Interviewer: The target is an SseB N-terminal domain-containing protein from Streptomyces, possibly just one domain of it, and the binder is a nanobody.

The target sequence is: MGLTEQIASYREGRGDPARLVGEFRRTTLLVPLTNTDVDVDAERPFVAAGGLMSAVSGGIRWLYAFTDEEALARFACARGEDGREWPYLAMLGARLLDAVVPMSDRPAGVAVNVADGDGSMLFPPVAGIVPDAFAVDVDPGADGGHGAVA

The starting nanobody is: QVQLQESGGGLVQPGGSLRLSCAASGFTLRNSVMSWVRQAPGEGREWVSGIFSLIDLTDYADSVKGRFTIARDNVKNTLYLLMDSLKSDDTAVYYCAKSPKRHQSLDSLDLDSWGQGTQVTVSS

The two are predicted to dock like this:
Amino acid sequence: MGLTEQIASYREGRGDPARLVGEFRRTTLLVPLTNTDVDVDAERPFVAAGGLMSAVSGGIRWLYAFTDEEALARFACARGEDGREWPYLAMLGARLLDAVVPMSDRPAGVAVNVADGDGSMLFPPVAGIVPDAFAVDVDPGADGGHGAVA
Amino acid sequence: QVQLQESGGGLVQPGGSLRLSCAASGFTLRNSVMSWVRQAPGEGREWVSGIFSLIDLTDYADSVKGRFTIARDNVKNTLYLLMDSLKSDDTAVYYCAKSPKRHQSLDSLDLDSWGQGTQVTVSS
């Protein structure tokens, strides 16, 4: 069962959070790139996280990720782009969580398929999703457990 | 107009080290995924390492992890592969290559610009 189906099941109240995160980690995701380090839109703070498209909201950097080129194209269309293909970096969800999130200047999570309404999902910077050192909800040395997340 | 030129190959004993260089022109390394790919005699091409230069996001094939280090110098527009603890299995022609601008990946052989290669031979 793929990530899109796991998201749908989760949204309908039948999903297992740990299974959803596991499927995310095994899924190759398309991460849109930008050519600049500056805001694309002054109304929506955009900080080029090393060339990967993201948005900052509530102190969290949300990296954009898409399950396929159609999902990315829907995002481009929703932003008023003229249907040109956006450049992207393809990587496993696990790499995004374990390698890219630690590079962020602030707590970072991943926003999947943001133009897809009920097909979208947020993966926040919490234990069980991101490495503990980068989770906002981990007490240092409290218990080592990660079961409070997802 | 994209040009890639590798250098630094040669003959080395097992356990030895080499540094490969790849001088790039016609584009800026800073915004590109760059890869090292190798091809041993009679074998297919094997992806070795990749880097997204802007943030130094790197990845390595399991066969070289811990022994090889990919690096770049954006001022010189040059990519490097630092190879340590070389084994006979590392004998190959080593190529640097660039990902397509729109469809980049750290661990893909879908590469649109290639250098001519530099020979690395590990022999006692």
């Amino acid at each position: 069962m793929g990530l899109t189906e796991q998201i749908a099941s989760y949204r309908e109240g039948r999903g297992d959070p740990a299974r959803l995160v596991g499927e995310f980690r095994r899924t190759t995701l398309l991460v849109p790139l930008t050519n600049t380090d500056v805001d694309v839109d002054a109304e929506r703070p955009f900080v080029a996280a090393g060339g990967l498209m993201s948005a900052v909201s509530g102190g969290i950097r949300w990296l954009y990720a898409f399950t396929d080129e159609e999902a990315l194209a829907r995002f481009a269309c929703a932003r008023g782009e003229d249907g040109r293909e956006w450049p992207y970096l393809a990587m496993l969800g696990a790499r995004l969580l374990d390698a890219v999130v630690p590079m962020s200047d602030r707590p970072a999570g991943v926003a999947v398929n943001v133009a897809d309404g009920d097909g979208s999902m947020l993966f926040p910077p919490v234990a069980g999703i991101v490495p503990d050192a980068f989770a906002v909800d981990v007490d240092p040395g409290a218990d080592g457990g990660h079961g409070a997340v997802a | 107009q994209v040009q890639l030129q590798e250098s630094g190959g040669g003959l080395v004993q097992p356990g030895g080290s080499l540094r490969l260089s790849c001088a790039a022109s016609g584009f800026t390394l800073r915004n590109s995924v760059m890869s090292w790919v190798r091809q041993a005699p009679g074998e297919g091409r094997e992806w070795v390492s990749g880097i997204f230069s802007l943030i130094d996001l790197t990845d390595y094939a399991d066969s070289v992890k811990g022994r090889f280090t990919i690096a770049r110098d954006n001022v010189k527009n040059t990519l490097y592969l630092l190879m340590d603890s070389l084994k006979s299995d590392d004998t190959a022609v080593y190529y640097c290559a660039k990902s397509p601008k729109r469809h980049q990946s750290l661990d893909s052989l879908d590469l649109d610009s290639w250098g001519q290669g530099t020979q690395v031979t590990v022999s006692s």

Which site are we looking at?

Designer: It centres on the target strand from Y88 to M91, with neighbouring loops and helical residues such as E69, R95, V100 and M103. Numbering is sequential along each chain, rather than by an antibody scheme. All structures and outcomes here are computed predictions, untested by experiment.

Interviewer: Take Q to R at position 104, in the nanobody's CDR3 loop. Is the mutant predicted to hold onto the target as well as before?

Designer: No, it is expected to hold on less well. Neither version can be placed reliably on the target, so contacts cannot say why. The starting design remains the incumbent, our best so far.

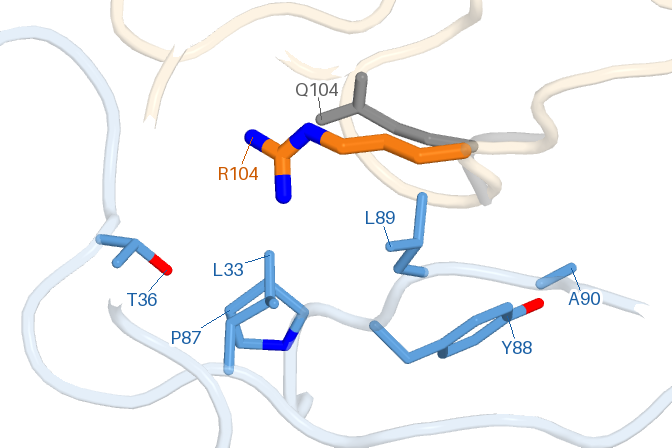
Q to R at position 104, with the old side chain gray, the new one orange, and target residues including L33, Y88 and A90 blue. In every panel, a dashed line is a polar contact in that particular model; the text counts only contacts that most of the models share.

Interviewer: What is the predicted effect on binding of H to R at position 103 with Q to M at position 104?

Designer: Positive, and strongly so. This mutant becomes the incumbent, and it has a credible pose. Its R103 lies against target Y88 and hydrogen bonds to it. Its M104 rests on target L33 and makes backbone hydrogen bonds with target Y88 and A90, much as neighbouring strands pair. The substitutions arrive together, so neither gets sole credit.

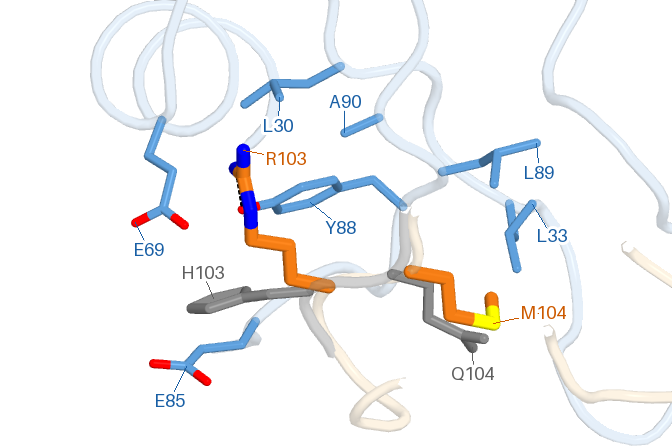
H to R at position 103 and Q to M at position 104, with target L33, Y88 and A90.

Interviewer: Up, down or flat: predicted binding after R to N at position 102, M to I at position 104 and S to M at position 105?

Designer: Far down. The incumbent's R102 forms salt bridges with target E69 and E85, while its S105 only grazes target L89 and A90. The mutant has no dependable pose. Neutral asparagine cannot keep those bridges, a plausible cost, though the branched isoleucine or larger methionine could also contribute.

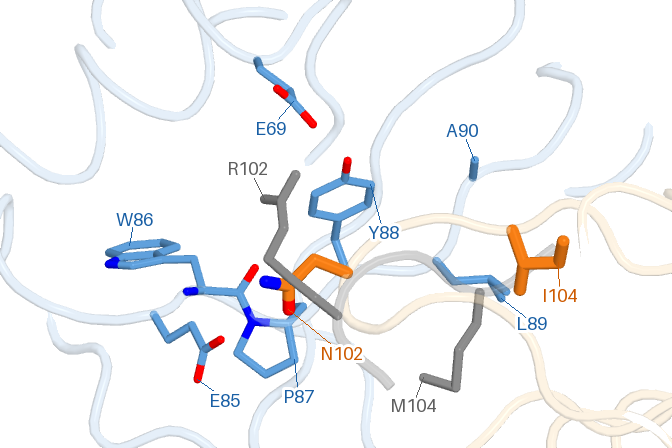
R to N at position 102 and M to I at position 104, with target E69, E85 and Y88.

Interviewer: With N to Q at position 31, in CDR1, and R to W at position 103, does the modelled nanobody hold on as well?

Designer: No, far less well. The incumbent's N31 just brushes target T36 and V38, whereas its R103 engages target Y88 directly. That makes the bulky tryptophan the likelier culprit, but the mutant's placement is uncertain and the effects aren't separated.

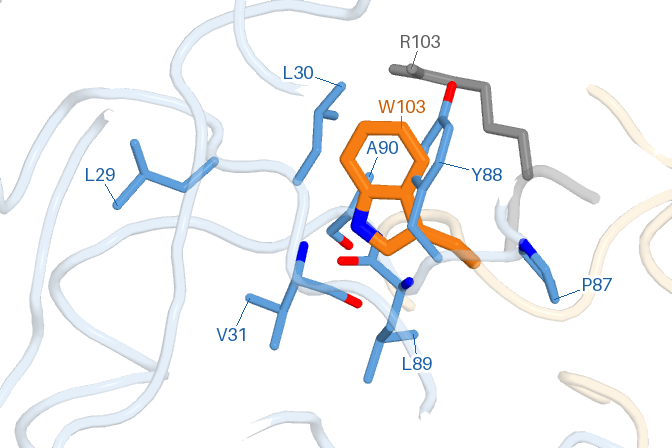
R to W at position 103, overlaid on the earlier pose, with target L30, P87 and Y88.

Interviewer: What does R to F at position 103 alone do to predicted binding?

Designer: The effect is strongly negative. A ring might seem a natural partner for target Y88, yet the pose becomes unreliable. Phenylalanine lacks arginine's flexibility, charge and hydrogen-bonding groups, and any of these may matter here.

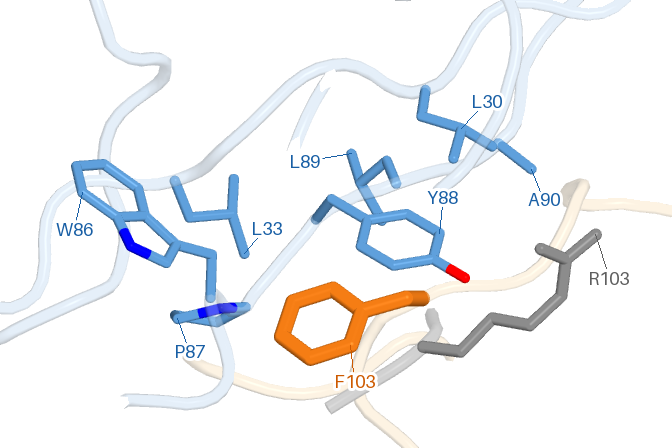
R to F at position 103, with target L30, P87 and Y88.

Interviewer: Which way does computed binding go with D to N at position 59, in CDR2, plus R to F at positions 102 and 103?

Designer: Down, a long way. The incumbent's D59 pairs with target R95, and its R102 with target E69 and E85. The mutant removes the charges behind those salt bridges and finds no convincing placement. It also carries F103, already damaging alone, so the blame cannot be divided.

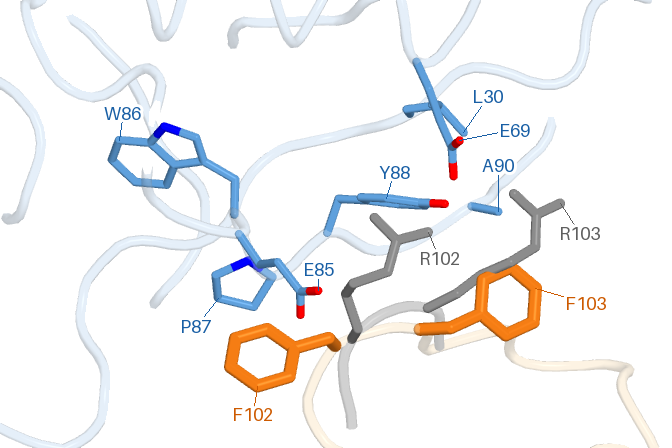
R to F at positions 102 and 103, with target E69, E85 and Y88.

Interviewer: Is the predicted hold as good after R to V at position 103 and M to V at position 104?

Designer: No, it is much weaker, and the pose is unresolved. Short, branched valines probably cannot reproduce the reach of binder R103 to target Y88, or of binder M104 to target L33, even though valine generally suits strands.

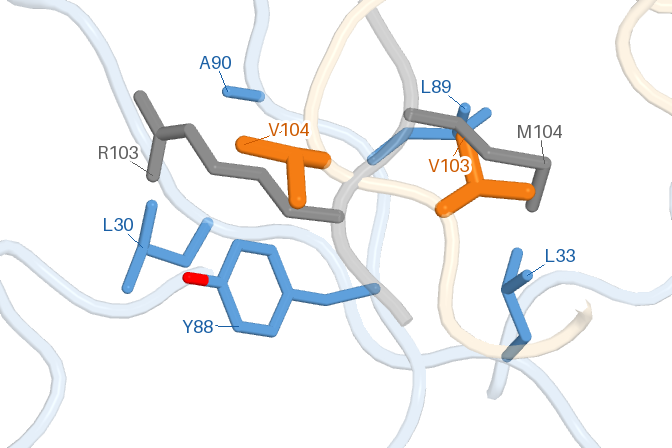
R to V at position 103 and M to V at position 104, with target L33, Y88 and A90.

Interviewer: How does I to T at position 55, in CDR2, affect modelled binding?

Designer: Negatively, by a wide margin. The incumbent's I55 sits against target M103, and with threonine no trustworthy pose remains. A smaller, polar side chain presumably makes a poor partner for that greasy methionine.

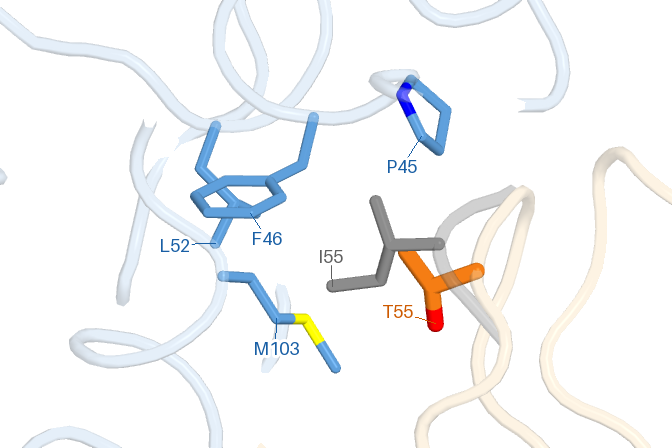
I to T at position 55, overlaid on the earlier pose, with target F46, L52 and M103.

Interviewer: Up, down or flat for L to N at position 54, M to Q at position 104 and L to F at position 111?

Designer: Predicted binding goes up, and this becomes the incumbent. Binder position 54 shifts from skimming target V38 and G51 to skimming G50 and G51. Binder Q104 keeps the backbone bonds to target Y88 and A90 but gives up methionine's contact with target L33. Binder R103 loses its hydrogen bond to target Y88, and position 111 has no lasting contact either way. These contacts don't explain the gain.

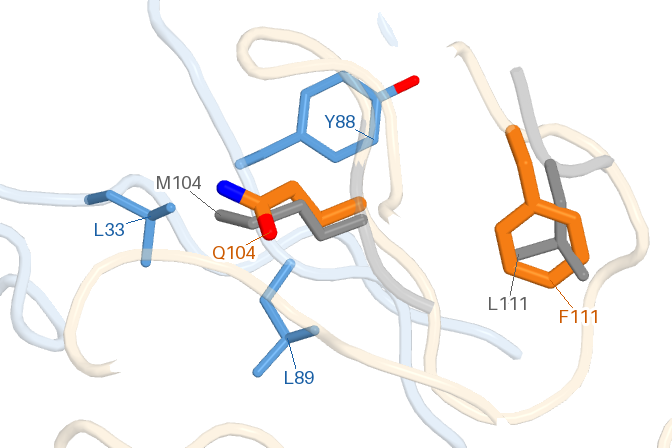
M to Q at position 104 and L to F at position 111, with target L33, Y88 and L89.

Interviewer: Consider L to A at position 57, D to Q at position 59 and R to V at position 103. Is that mutant expected to hold on as well?

Designer: No, far less well, and it cannot be positioned with confidence. The incumbent's L57 nestles against target M91, V100 and M103, a hydrophobic patch that alanine is probably too small to cover. Replacing binder R103 may also cost the packing on target Y88. Binder D59 only lightly meets target R95 in this incumbent, so it seems a lesser suspect.

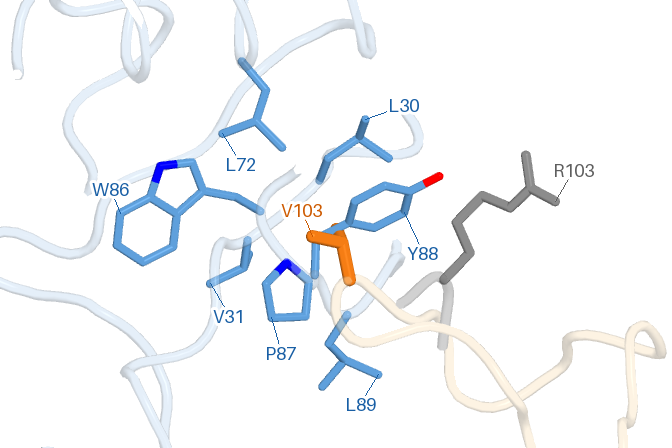
R to V at position 103, overlaid on the earlier pose, with target L30, P87 and Y88.

Interviewer: What is the predicted effect of D to L at position 56?

Designer: Negative. Either side chain makes only glancing contact with target M103, so the interface offers no clear reason. Aspartate may simply suit the shape or solvent exposure of this part of CDR2.

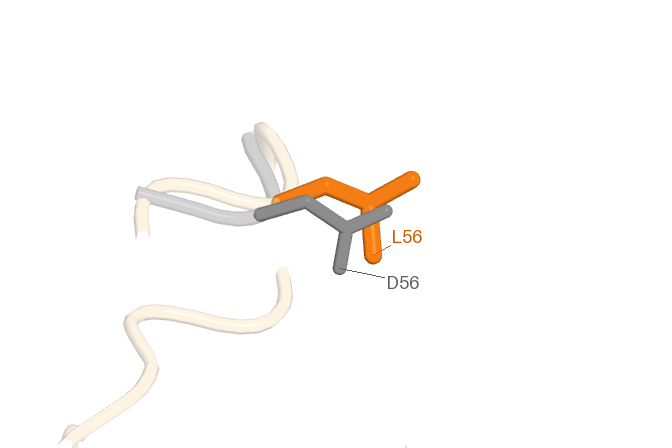
D to L at position 56, with no target residue close enough to be drawn.

Interviewer: Does modelled binding rise, fall or stay level with N to R at position 54 and Q to M at position 104?

Designer: It falls. Binder R54 presses on target G50, which asparagine only brushes, binder D59 gains packing against target R95, and the backbone bonds at position 104 persist. The contacts don't account for the decline, a reminder that more contact need not mean a better design.

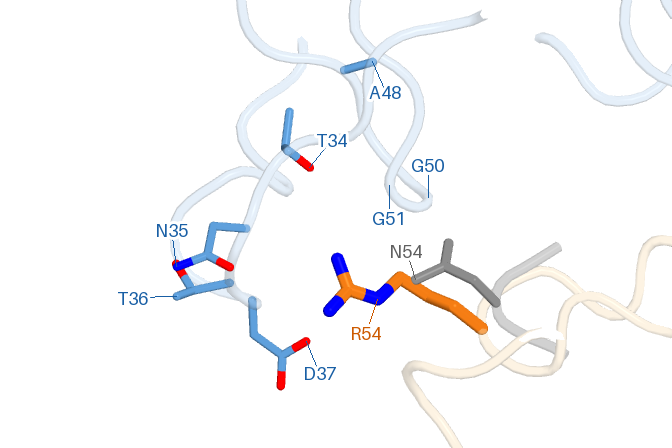
N to R at position 54, with target T34, N35, G50 and G51.

Interviewer: With F to L at position 111, restoring the starting residue, is the predicted hold as good as before?

Designer: Yes, and even better, so this is the new incumbent. Neither residue contacts the target consistently, which suggests an indirect effect, perhaps on the conformation of CDR3. It also implies that the earlier gain accompanying F111 comes from position 54, position 104 or both.

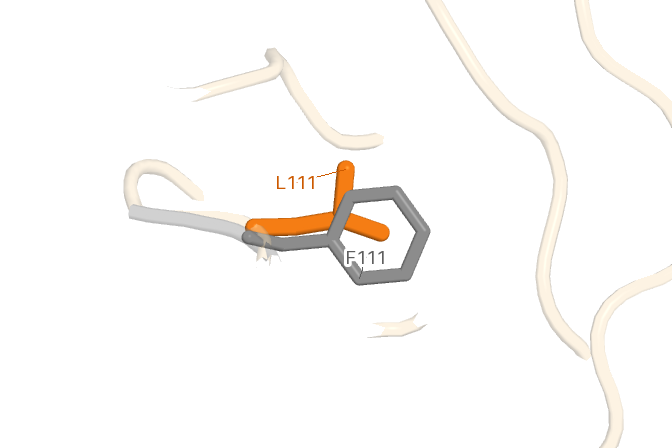
F to L at position 111, with no target residue near enough to be drawn.

Interviewer: What is the computed effect of I to Y at position 55, L to Y at position 57 and L to I at position 106?

Designer: Negative, heavily so, with no reliable pose. The incumbent's I55 and L57 together cover target M91, V100 and M103, and tyrosines may be too bulky or polar to fit there. Its L106 has only marginal contact with target L89 and R95, though that substitution cannot be cleared.

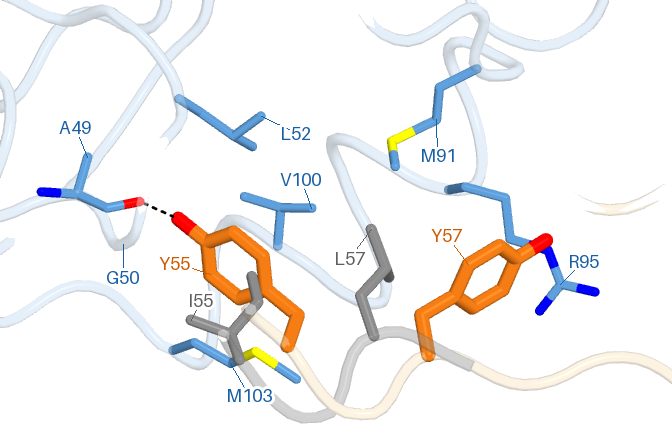
I to Y at position 55 and L to Y at position 57, with target M91, V100 and M103.

Interviewer: Up, down or flat after N to H at position 54 and R to N at position 102?

Designer: Predicted binding is sharply down. In this incumbent, N54 lies against target G50 and hydrogen bonds to its backbone. Histidine bonds to the backbone of target A49 instead and touches both residues. Binder N102 keeps the backbone bond to target Y88 and the packing on target E85, but trades the salt bridges with E69 and E85 for a hydrogen bond to E85. The lost charge is the likeliest cause, although histidine may share the blame.

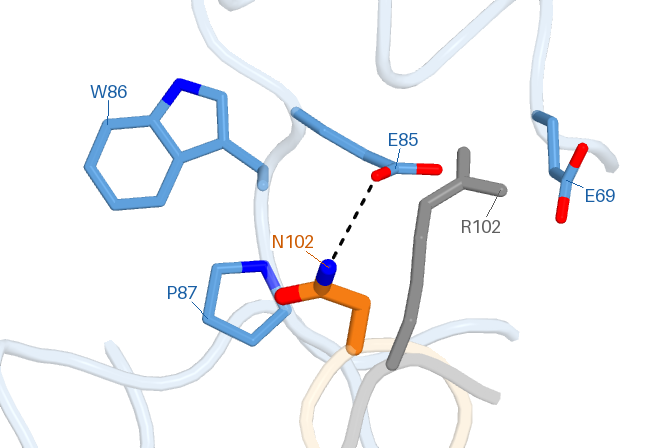
R to N at position 102, with target E69, E85, W86 and P87.

Interviewer: Does the mutant with only R to N at position 103 hold on as well in the prediction?

Designer: No, far less well. Like arginine, asparagine lies against target Y88, and it even adds a hydrogen bond there, so the contacts leave the loss unexplained. Since phenylalanine also fares badly, arginine's long reach or positive charge may be what counts.

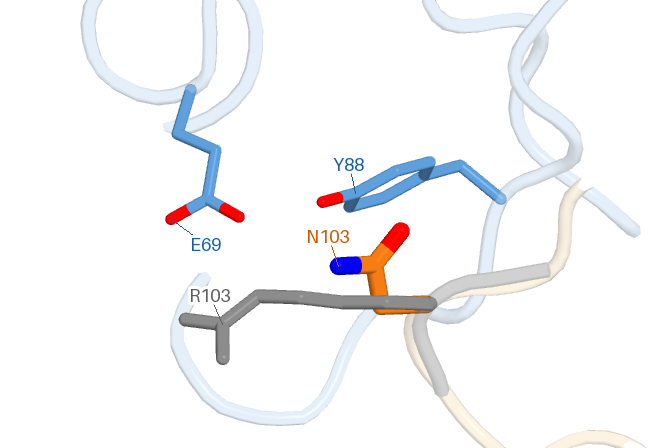
R to N at position 103, with target E69 and Y88.

Interviewer: What is the effect on predicted binding of I to M at position 55 with Q to K at position 104?

Designer: Strongly negative, and the placement becomes doubtful. The incumbent's I55 meets target M103, while its Q104 pairs with the target strand and rests on L89. Flexible methionine may fit less snugly than isoleucine. Positive charge may also be unwelcome at position 104, consistent with the arginine result there, but this pair cannot settle it.

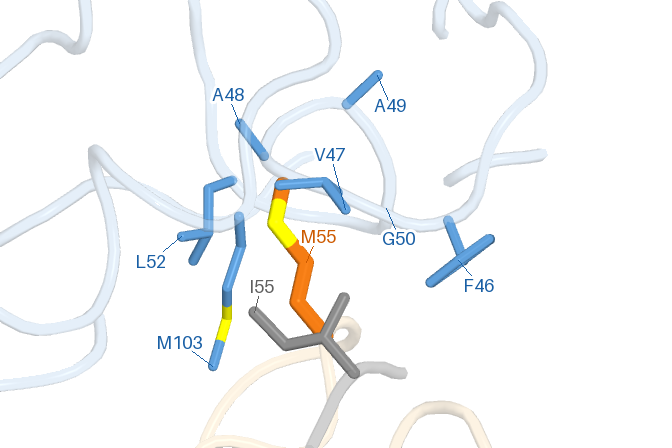
I to M at position 55, overlaid on the earlier pose, with target G50, L52 and M103.

Interviewer: Which design comes out best overall?

Designer: The incumbent with leucine restored at position 111. Its net substitutions are L to N at position 54 and H to R at position 103. It is predicted to bind far better than the start, with moderate confidence in the interface.

Its sequence is: QVQLQESGGGLVQPGGSLRLSCAASGFTLRNSVMSWVRQAPGEGREWVSGIFSNIDLTDYADSVKGRFTIARDNVKNTLYLLMDSLKSDDTAVYYCAKSPKRRQSLDSLDLDSWGQGTQVTVSS

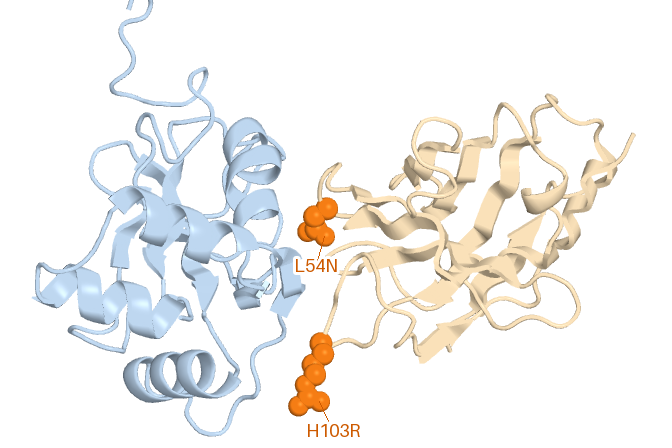
The whole final complex, with the target pale blue, the binder pale orange and the side chains that differ from the start as orange spheres.

Interviewer: So what does this target want from a binder?

Designer: The predictions favor a CDR3 whose backbone pairs with target Y88 and A90. They prefer arginine at binder position 102 for target E69 and E85, arginine at 103 against target Y88, and an uncharged, fairly long side chain at 104, with glutamine in the best design.

In CDR2, they favor aliphatic I55 and L57 on the target patch of M91, V100 and M103, and polar N54 beside the backbone of target G50. Binder F52 also covers target L33, L52 and L89, while binder N31 and T58 hydrogen bond to target T34 and R95 respectively, though no mutant isolates their contributions.

The predictions argue against replacing either arginine, putting polar or bulky aromatic residues on the hydrophobic patch, and placing positive charge or beta-branched side chains at 104, although several of these lessons rest on combined substitutions. They also favor keeping binder D56 and L111, despite their having little or no contact with the target.